The target, a Ty3 transposon capsid-like protein domain-containing protein from Tanacetum cinerariifolium (possibly a single domain of it), has the sequence MKQLMTAEFCLVEEIQRMEYELCNLKVREYNIVAYTQRFNELALMCPRMVEPEKVKVDAYIQGLTENIKGEVNSSKPANLNEAMRMAHKLMEKKSQARD

The starting binder, a nanobody (VHH), has the sequence EVQLQESGGGLVQAGGSLRLSCAASGSDFSSLDMGWYRQAPGKQREVVAVIASEGIAGYVDSVKGRFTISRDNAKNTVYLQMNSLKPEDTAVYYCNVLTDDYGSSTEWGKGTLVTVSS

The site is mostly helical. The target presents the nonpolar Leu11, Ile15, Leu44 and Met45 alongside the polar Glu14, Gln37, Arg38, Asn40 and Glu41, with Arg28 in a loop. The nanobody meets this surface with all three CDR loops and part of its framework. Residues are numbered sequentially along each chain, without an antibody numbering scheme, and all substitutions are in the binder. Every structure and binding effect described here is a model's prediction, and none is an experimental finding.

The first candidate, p.Val50Thr + p.Ile56Ala, alters CDR2, where Val50 rests against the target's Leu44 and Met45, and Ile56 against its Leu11 and Ile15. It ranks lower than the starting design and has no reliable pose. Adding a hydroxyl at one position while shortening the other plausibly weakens nonpolar packing, though the effects cannot be separated.

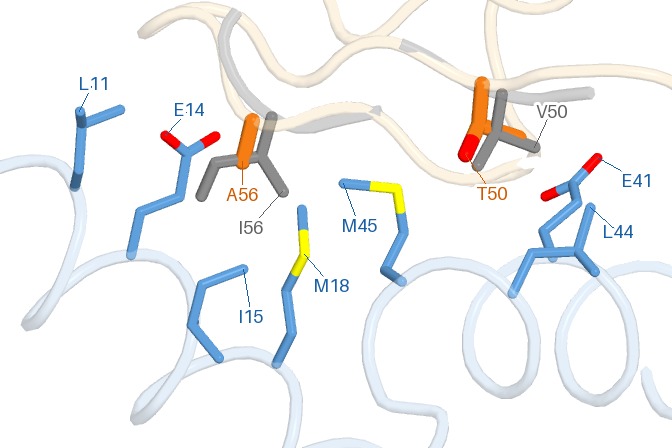
The p.Val50Thr + p.Ile56Ala substitutions near the target's Leu11, Ile15, Leu44 and Met45, with old side chains gray, new ones orange and target residues blue. The close-ups each come from a single predicted structure, whose polar contacts are dashed; the text goes by what most predictions agree on, which may be fewer bonds.

Again from the starting design, p.Ile56Tyr alone replaces the side chain touching the target's Leu11 and Ile15. This candidate ranks higher and becomes the best design so far. Tyr56 packs against the target's Leu11 and Met45 and hydrogen-bonds to the Leu44 backbone, while the binder's Tyr102 gains contacts with the target's Lys26 backbone and Tyr35. Tyrosine probably suits position 56 because it combines a broad nonpolar ring with a polar tip.

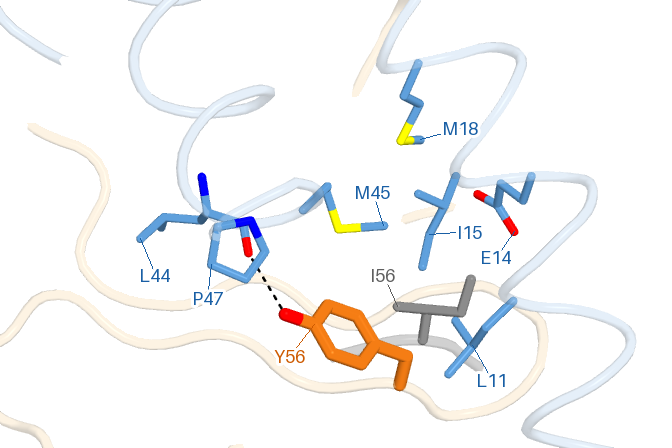
The p.Ile56Tyr substitution beside the target's Leu11, Ile15, Leu44 and Met45.

In p.Gly58Ile + p.Thr99Glu, the CDR2 glycine being replaced only grazes the target's Leu44, and the CDR3 threonine makes a backbone hydrogen bond to its Arg38. The pair ranks far worse than the best design so far, and its placement on the target is uncertain. Isoleucine may crowd the interface, or glutamate may be repelled by the target's Glu41.

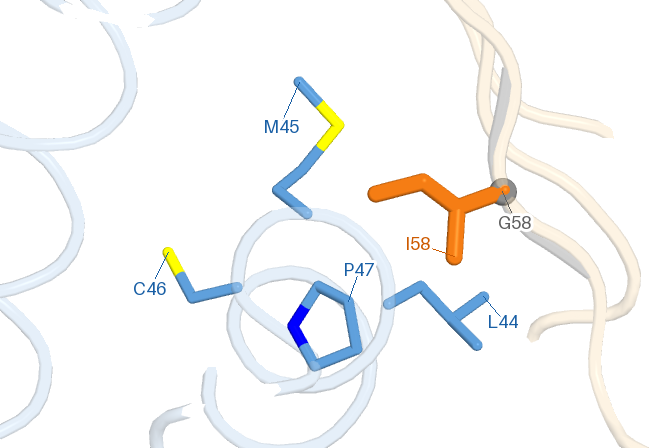
The p.Gly58Ile substitution, laid onto the earlier design's pose, near the target's Leu44, Met45 and Pro47.

With p.Tyr56Asp, an acid replaces the ring that contacts the target's Leu11, Met45 and Leu44 backbone. The candidate ranks lower. Asp56 merely brushes the target's Leu11, and seems too short and too polar to cover this nonpolar patch.

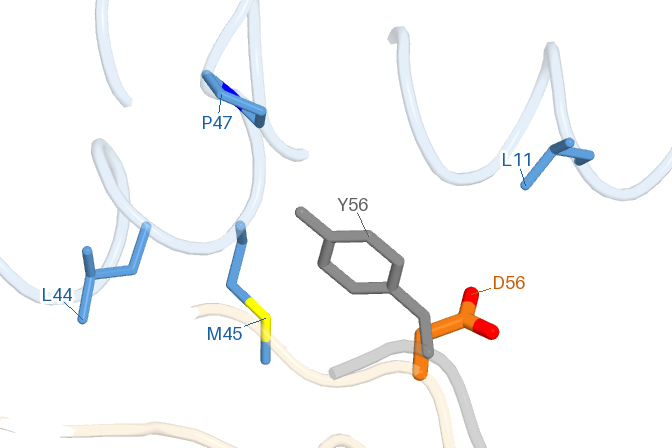
The p.Tyr56Asp substitution with the target's Leu11, Leu44 and Met45.

The substitution p.Val50Met lengthens the residue seated on the target's Leu44 and Met45, and the design ranks worse. Met50 lies against the target's Glu41 and Met45 in a shifted pose. The binder's Asp33 and Glu54 gain salt bridges to the target's Arg17, but binder Tyr37 loses its packing on target Gln37, and binder Tyr102 lets go of target Lys26 and Tyr35. The longer side chain apparently disturbs a fit that compact valine allows.

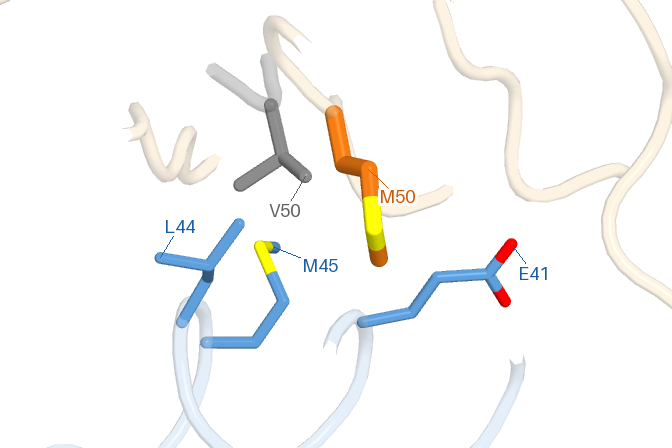
The p.Val50Met substitution facing the target's Glu41, Leu44 and Met45.

Asp33 in CDR1 and Glu54 in CDR2 both lie close to the target's Glu14, which shares their negative charge. Replacing them through p.Asp33Asn + p.Glu54Asn gives a higher-ranking candidate, and both substitutions are carried forward. Asn33 hydrogen-bonds to the target's Glu14 and packs against Met45, while Asn54 lightly touches Leu11. The binder's Tyr102 also adds a backbone hydrogen bond to the target's Arg28. Relief of charge repulsion is the likely explanation, with each substitution's share unknown.

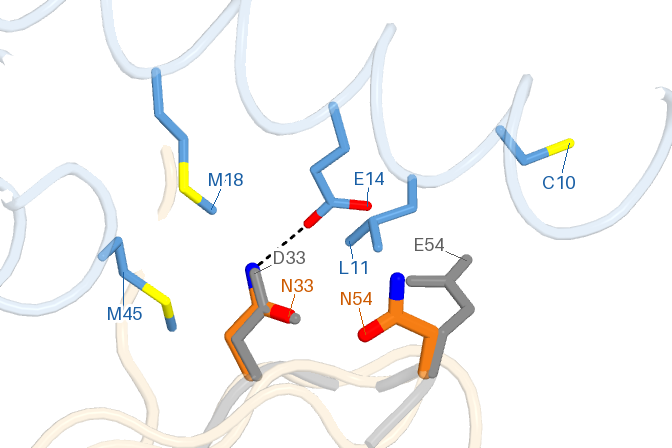
The p.Asp33Asn + p.Glu54Asn substitutions near the target's Leu11, Glu14 and Met45.

The candidate p.Ile51Met + p.Leu98Tyr changes a CDR2 residue at the fringe of the target's Met45 and a CDR3 residue packed against its Glu41. It ranks far lower. Met51 makes no lasting contact, whereas Tyr98 spreads across the target's Met18, Arg38, Glu41 and Met45, and the binder's Asp100 now lies near the like-charged target Glu21. That repulsion, crowding by the ring or a disturbance of CDR2 could each outweigh the wider contact.

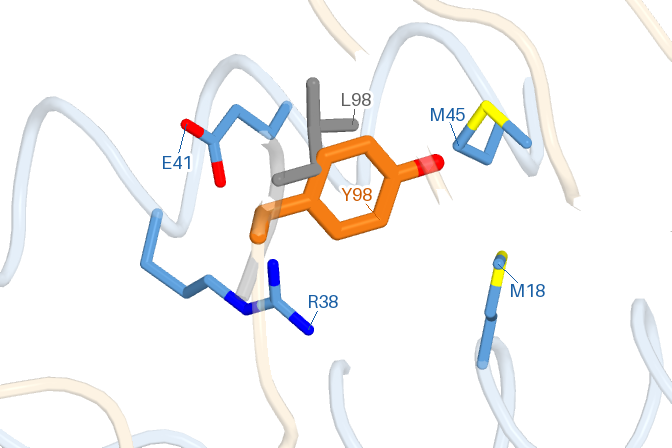
The p.Leu98Tyr substitution among the target's Met18, Arg38, Glu41 and Met45.

Further along CDR3, p.Tyr102Gln + p.Gly103Glu replaces a tyrosine that packs on the target's Leu25, Arg28, Ala34, Tyr35 and Arg38 and hydrogen-bonds with Lys26 and Arg28, along with a glycine that skims Asn31 and Ala34. The ranking is essentially unchanged, and the pair is not adopted. Gln102 retains only the packing on target Leu25 and the bond to the Lys26 backbone, and Glu103 finds no steady partner. The ring's extensive contacts may contribute less than they appear to.

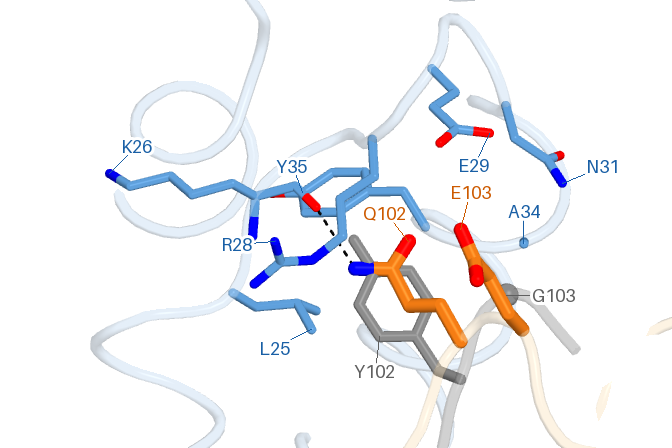
The p.Tyr102Gln + p.Gly103Glu substitutions near the target's Leu25, Lys26, Arg28 and Ala34.

Tyr56, which at this stage packs against the target's Met45, is exchanged in p.Tyr56Leu. This design ranks worse. Leu56 turns to the target's Leu11 and Ile15, as the original isoleucine does, and the binder's Asp101 gains a salt bridge to the target's Arg28. Nonpolar character alone seems insufficient, since neither aliphatic residue matches tyrosine's reach toward target Leu44 and Met45.

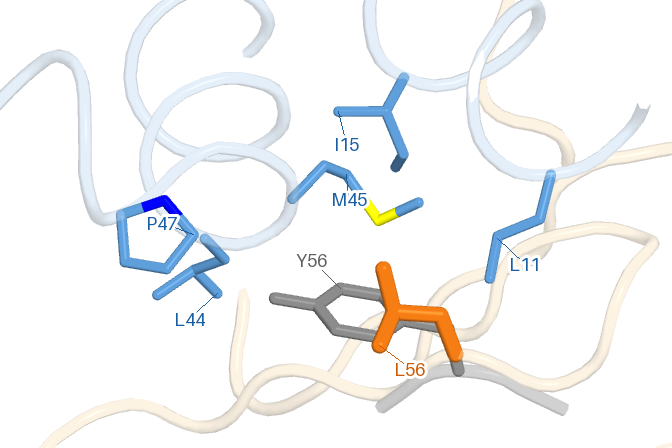
The p.Tyr56Leu substitution with the target's Leu11, Ile15, Leu44 and Met45.

In p.Gly58Asn + p.Thr99Ser, the glycine again starts in marginal contact with the target's Leu44, and the threonine with a backbone bond to Arg38. The candidate ranks better and is now the best design so far. Asn58 packs against the target's Leu44 and hydrogen-bonds to its backbone. Ser99 preserves the bond to target Arg38, although the binder's Tyr102 loses its backbone bond to target Arg28. The new asparagine contact is a plausible source of the gain, but serine may also contribute.

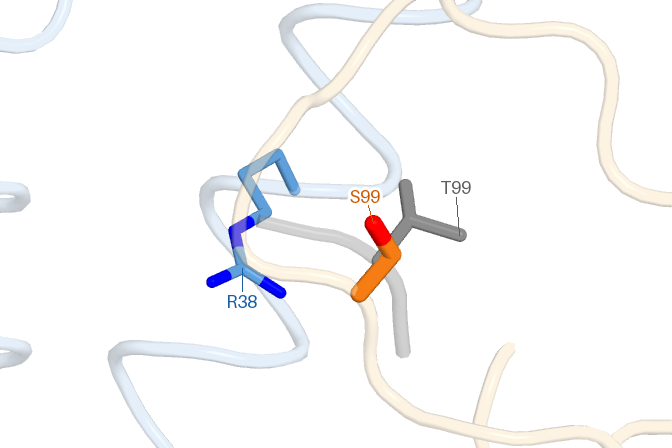
The p.Thr99Ser substitution beside the target's Arg38.

Neither CDR3 residue replaced in p.Ser104Glu + p.Thr106Ser touches the target consistently. The pair ranks higher, and both substitutions are kept. The new residues have no steady contacts either. Elsewhere, binder Ser105 gains a hydrogen bond to target Gln37 and binder Asn54 settles against target Leu11, while binder Tyr102 releases target Lys26 and Ala34. The effect is presumably indirect, perhaps through the shape of the loop.

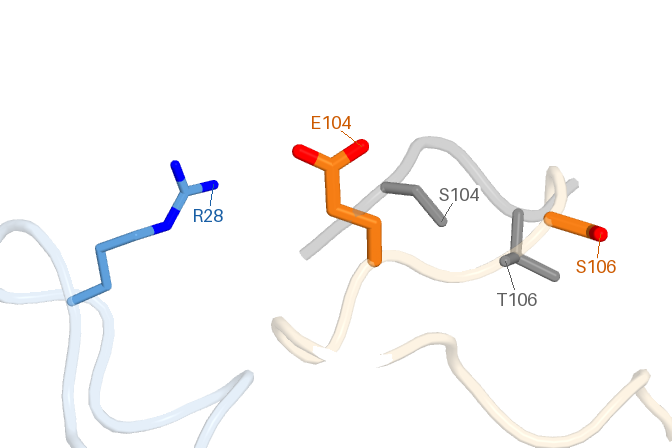
The p.Ser104Glu + p.Thr106Ser substitutions, shown with the target's Arg28.

The substitutions p.Asn54Gly + p.Leu98Gly remove one side chain resting on the target's Leu11 and another on its Glu41 and Met45. The result ranks far worse. Gly54 loses steady contact and Gly98 scarcely reaches the target's Arg38 and Glu41, although the binder's Ala52 now packs on target Met45. Lost packing and greater loop flexibility are both likely costs.

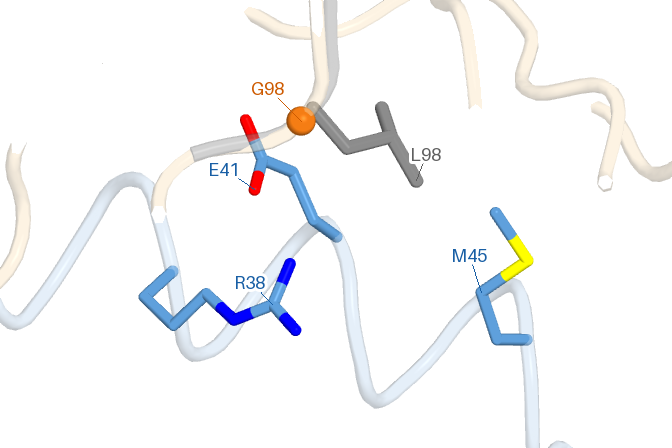
The p.Leu98Gly substitution facing the target's Arg38, Glu41 and Met45.

In CDR2, p.Val50Lys + p.Ala52Ile replaces the valine on the target's Leu44 and Met45 and an alanine just touching Met45. This candidate ranks much lower and yields no dependable pose. A charge against nonpolar residues, with added bulk nearby, probably fits poorly, though neither substitution is tested alone.

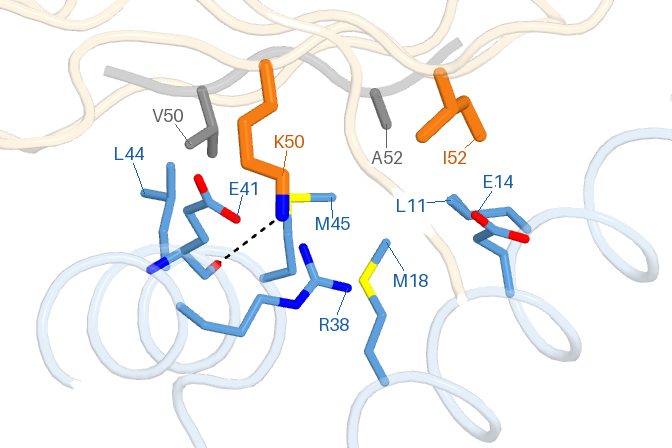
The p.Val50Lys + p.Ala52Ile substitutions near the target's Glu41, Leu44 and Met45.

Before p.Asn58Thr + p.Ser99Lys, Asn58 packs on and hydrogen-bonds to the target's Leu44. Ser99 now bonds through its backbone to the target's Arg38 and Glu41, and through its side chain to Glu41. The changed design ranks far worse. Thr58 keeps the asparagine's contacts, but Lys99 holds only the Arg38 bond, and the pose shifts. The binder's Tyr56, Leu98 and Ser105 lose contacts with the target's Leu44, Met45 and Gln37, respectively, while binder Asp101 and Tyr102 gain some along the target's Leu25–Arg28 stretch. Position 99 may lack room for a long side chain of either charge, although threonine's part is unresolved.

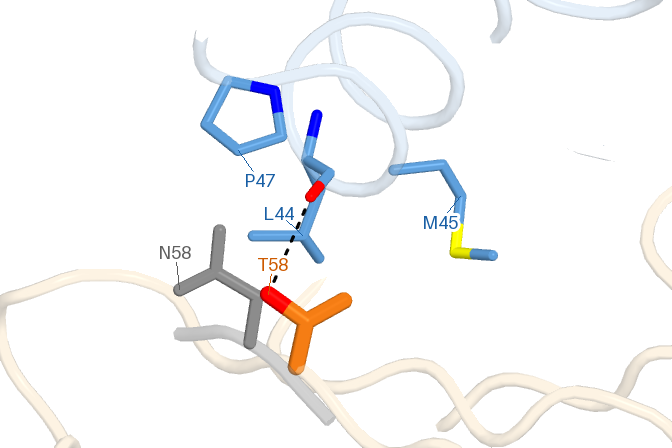
The p.Asn58Thr substitution beside the target's Leu44, Met45 and Pro47.

The candidate p.Ser53Tyr + p.Asn58Asp alters a CDR2 serine that grazes the target's Glu14 and the asparagine bonded to its Leu44 backbone. It ranks lower. Tyr53 packs against the target's Leu11 and Glu14, and Asp58 stays on Leu44 without the hydrogen bond. Binder Ser99 and Ser105 lose their bonds to target Glu41 and Gln37, while binder Tyr102 regains its bond to target Lys26. Aspartate's inability to donate a hydrogen bond to a backbone carbonyl may explain part of the decline.

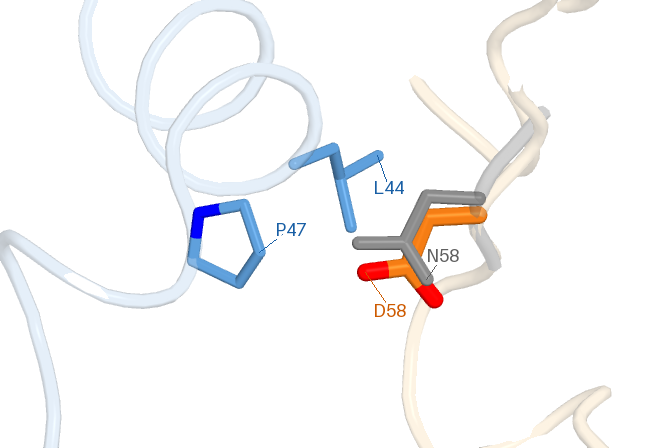
The p.Asn58Asp substitution with the target's Leu44 and Pro47.

In CDR3, p.Asp101Leu + p.Glu104Leu replaces an aspartate near the like-charged target Glu21 and a glutamate with no steady contact. The pair ranks worse. Neither leucine engages the target consistently, and binder Ser105 loses its bond to target Gln37. Any relief of repulsion may be outweighed by exposed nonpolar side chains or an altered loop shape.

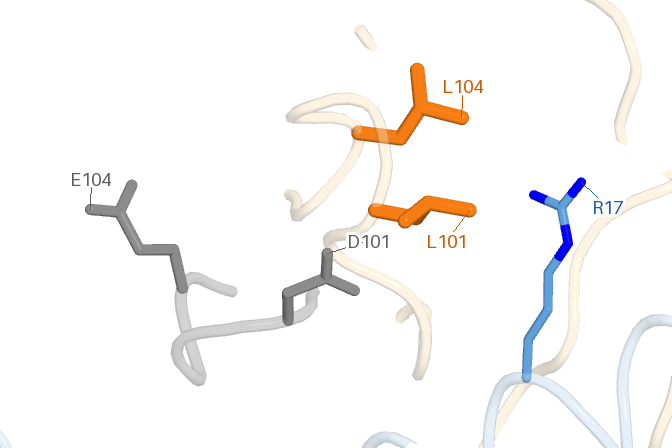
The p.Asp101Leu + p.Glu104Leu substitutions with the target's Arg17, the old binder laid onto the new pose.

The best design overall carries p.Asp33Asn + p.Glu54Asn + p.Ile56Tyr + p.Gly58Asn + p.Thr99Ser + p.Ser104Glu + p.Thr106Ser. It ranks far higher than the starting design, and its interface is predicted with confidence. Its sequence is EVQLQESGGGLVQAGGSLRLSCAASGSDFSSLNMGWYRQAPGKQREVVAVIASNGYANYVDSVKGRFTISRDNAKNTVYLQMNSLKPEDTAVYYCNVLSDDYGESSEWGKGTLVTVSS

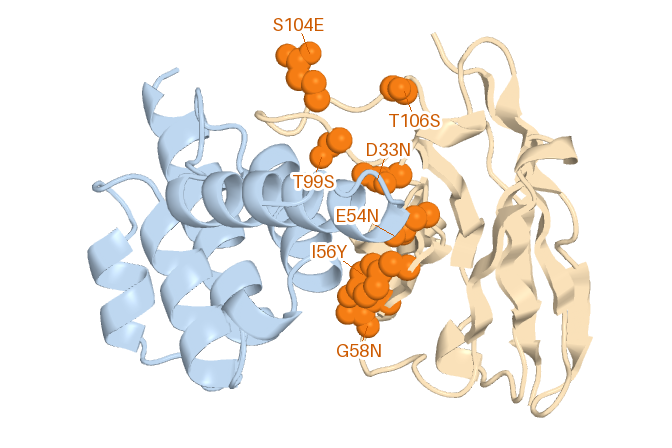
The whole final complex, with the target pale blue, the binder pale orange and side chains that differ from the start as orange spheres.

The predictions favor a binder that covers the target's Leu44 and Met45 while hydrogen-bonding to the Leu44 backbone. This calls for compact, nonpolar valine at binder position 50, tyrosine at 56 and a neutral donor such as asparagine at 58. Beside the target's Glu14, neutral amides at binder positions 33 and 54 are preferred to the acidic pair. At the target's Arg38 and Glu41, the preferred CDR3 has medium-sized leucine at 98 and small, polar serine at 99. Binder Glu104 and Ser106 accompany a bond from Ser105 to target Gln37, whereas position 102 appears tolerant.

The binder's framework, left unvaried, completes the interface. Its Tyr37 meets the target's Gln37 and Glu41, its Val47 and Val60 pack on target Leu44, and its Gln44 bonds to target His88.

The substitutions to avoid on this computed evidence are methionine at binder position 50 and aliphatic or acidic residues at 56. With less certainty, because they occur only in pairs, the same holds for polar residues at 50, aspartate or isoleucine at 58, glycine or tyrosine at 98, long charged side chains at 99, and leucines at 101 and 104.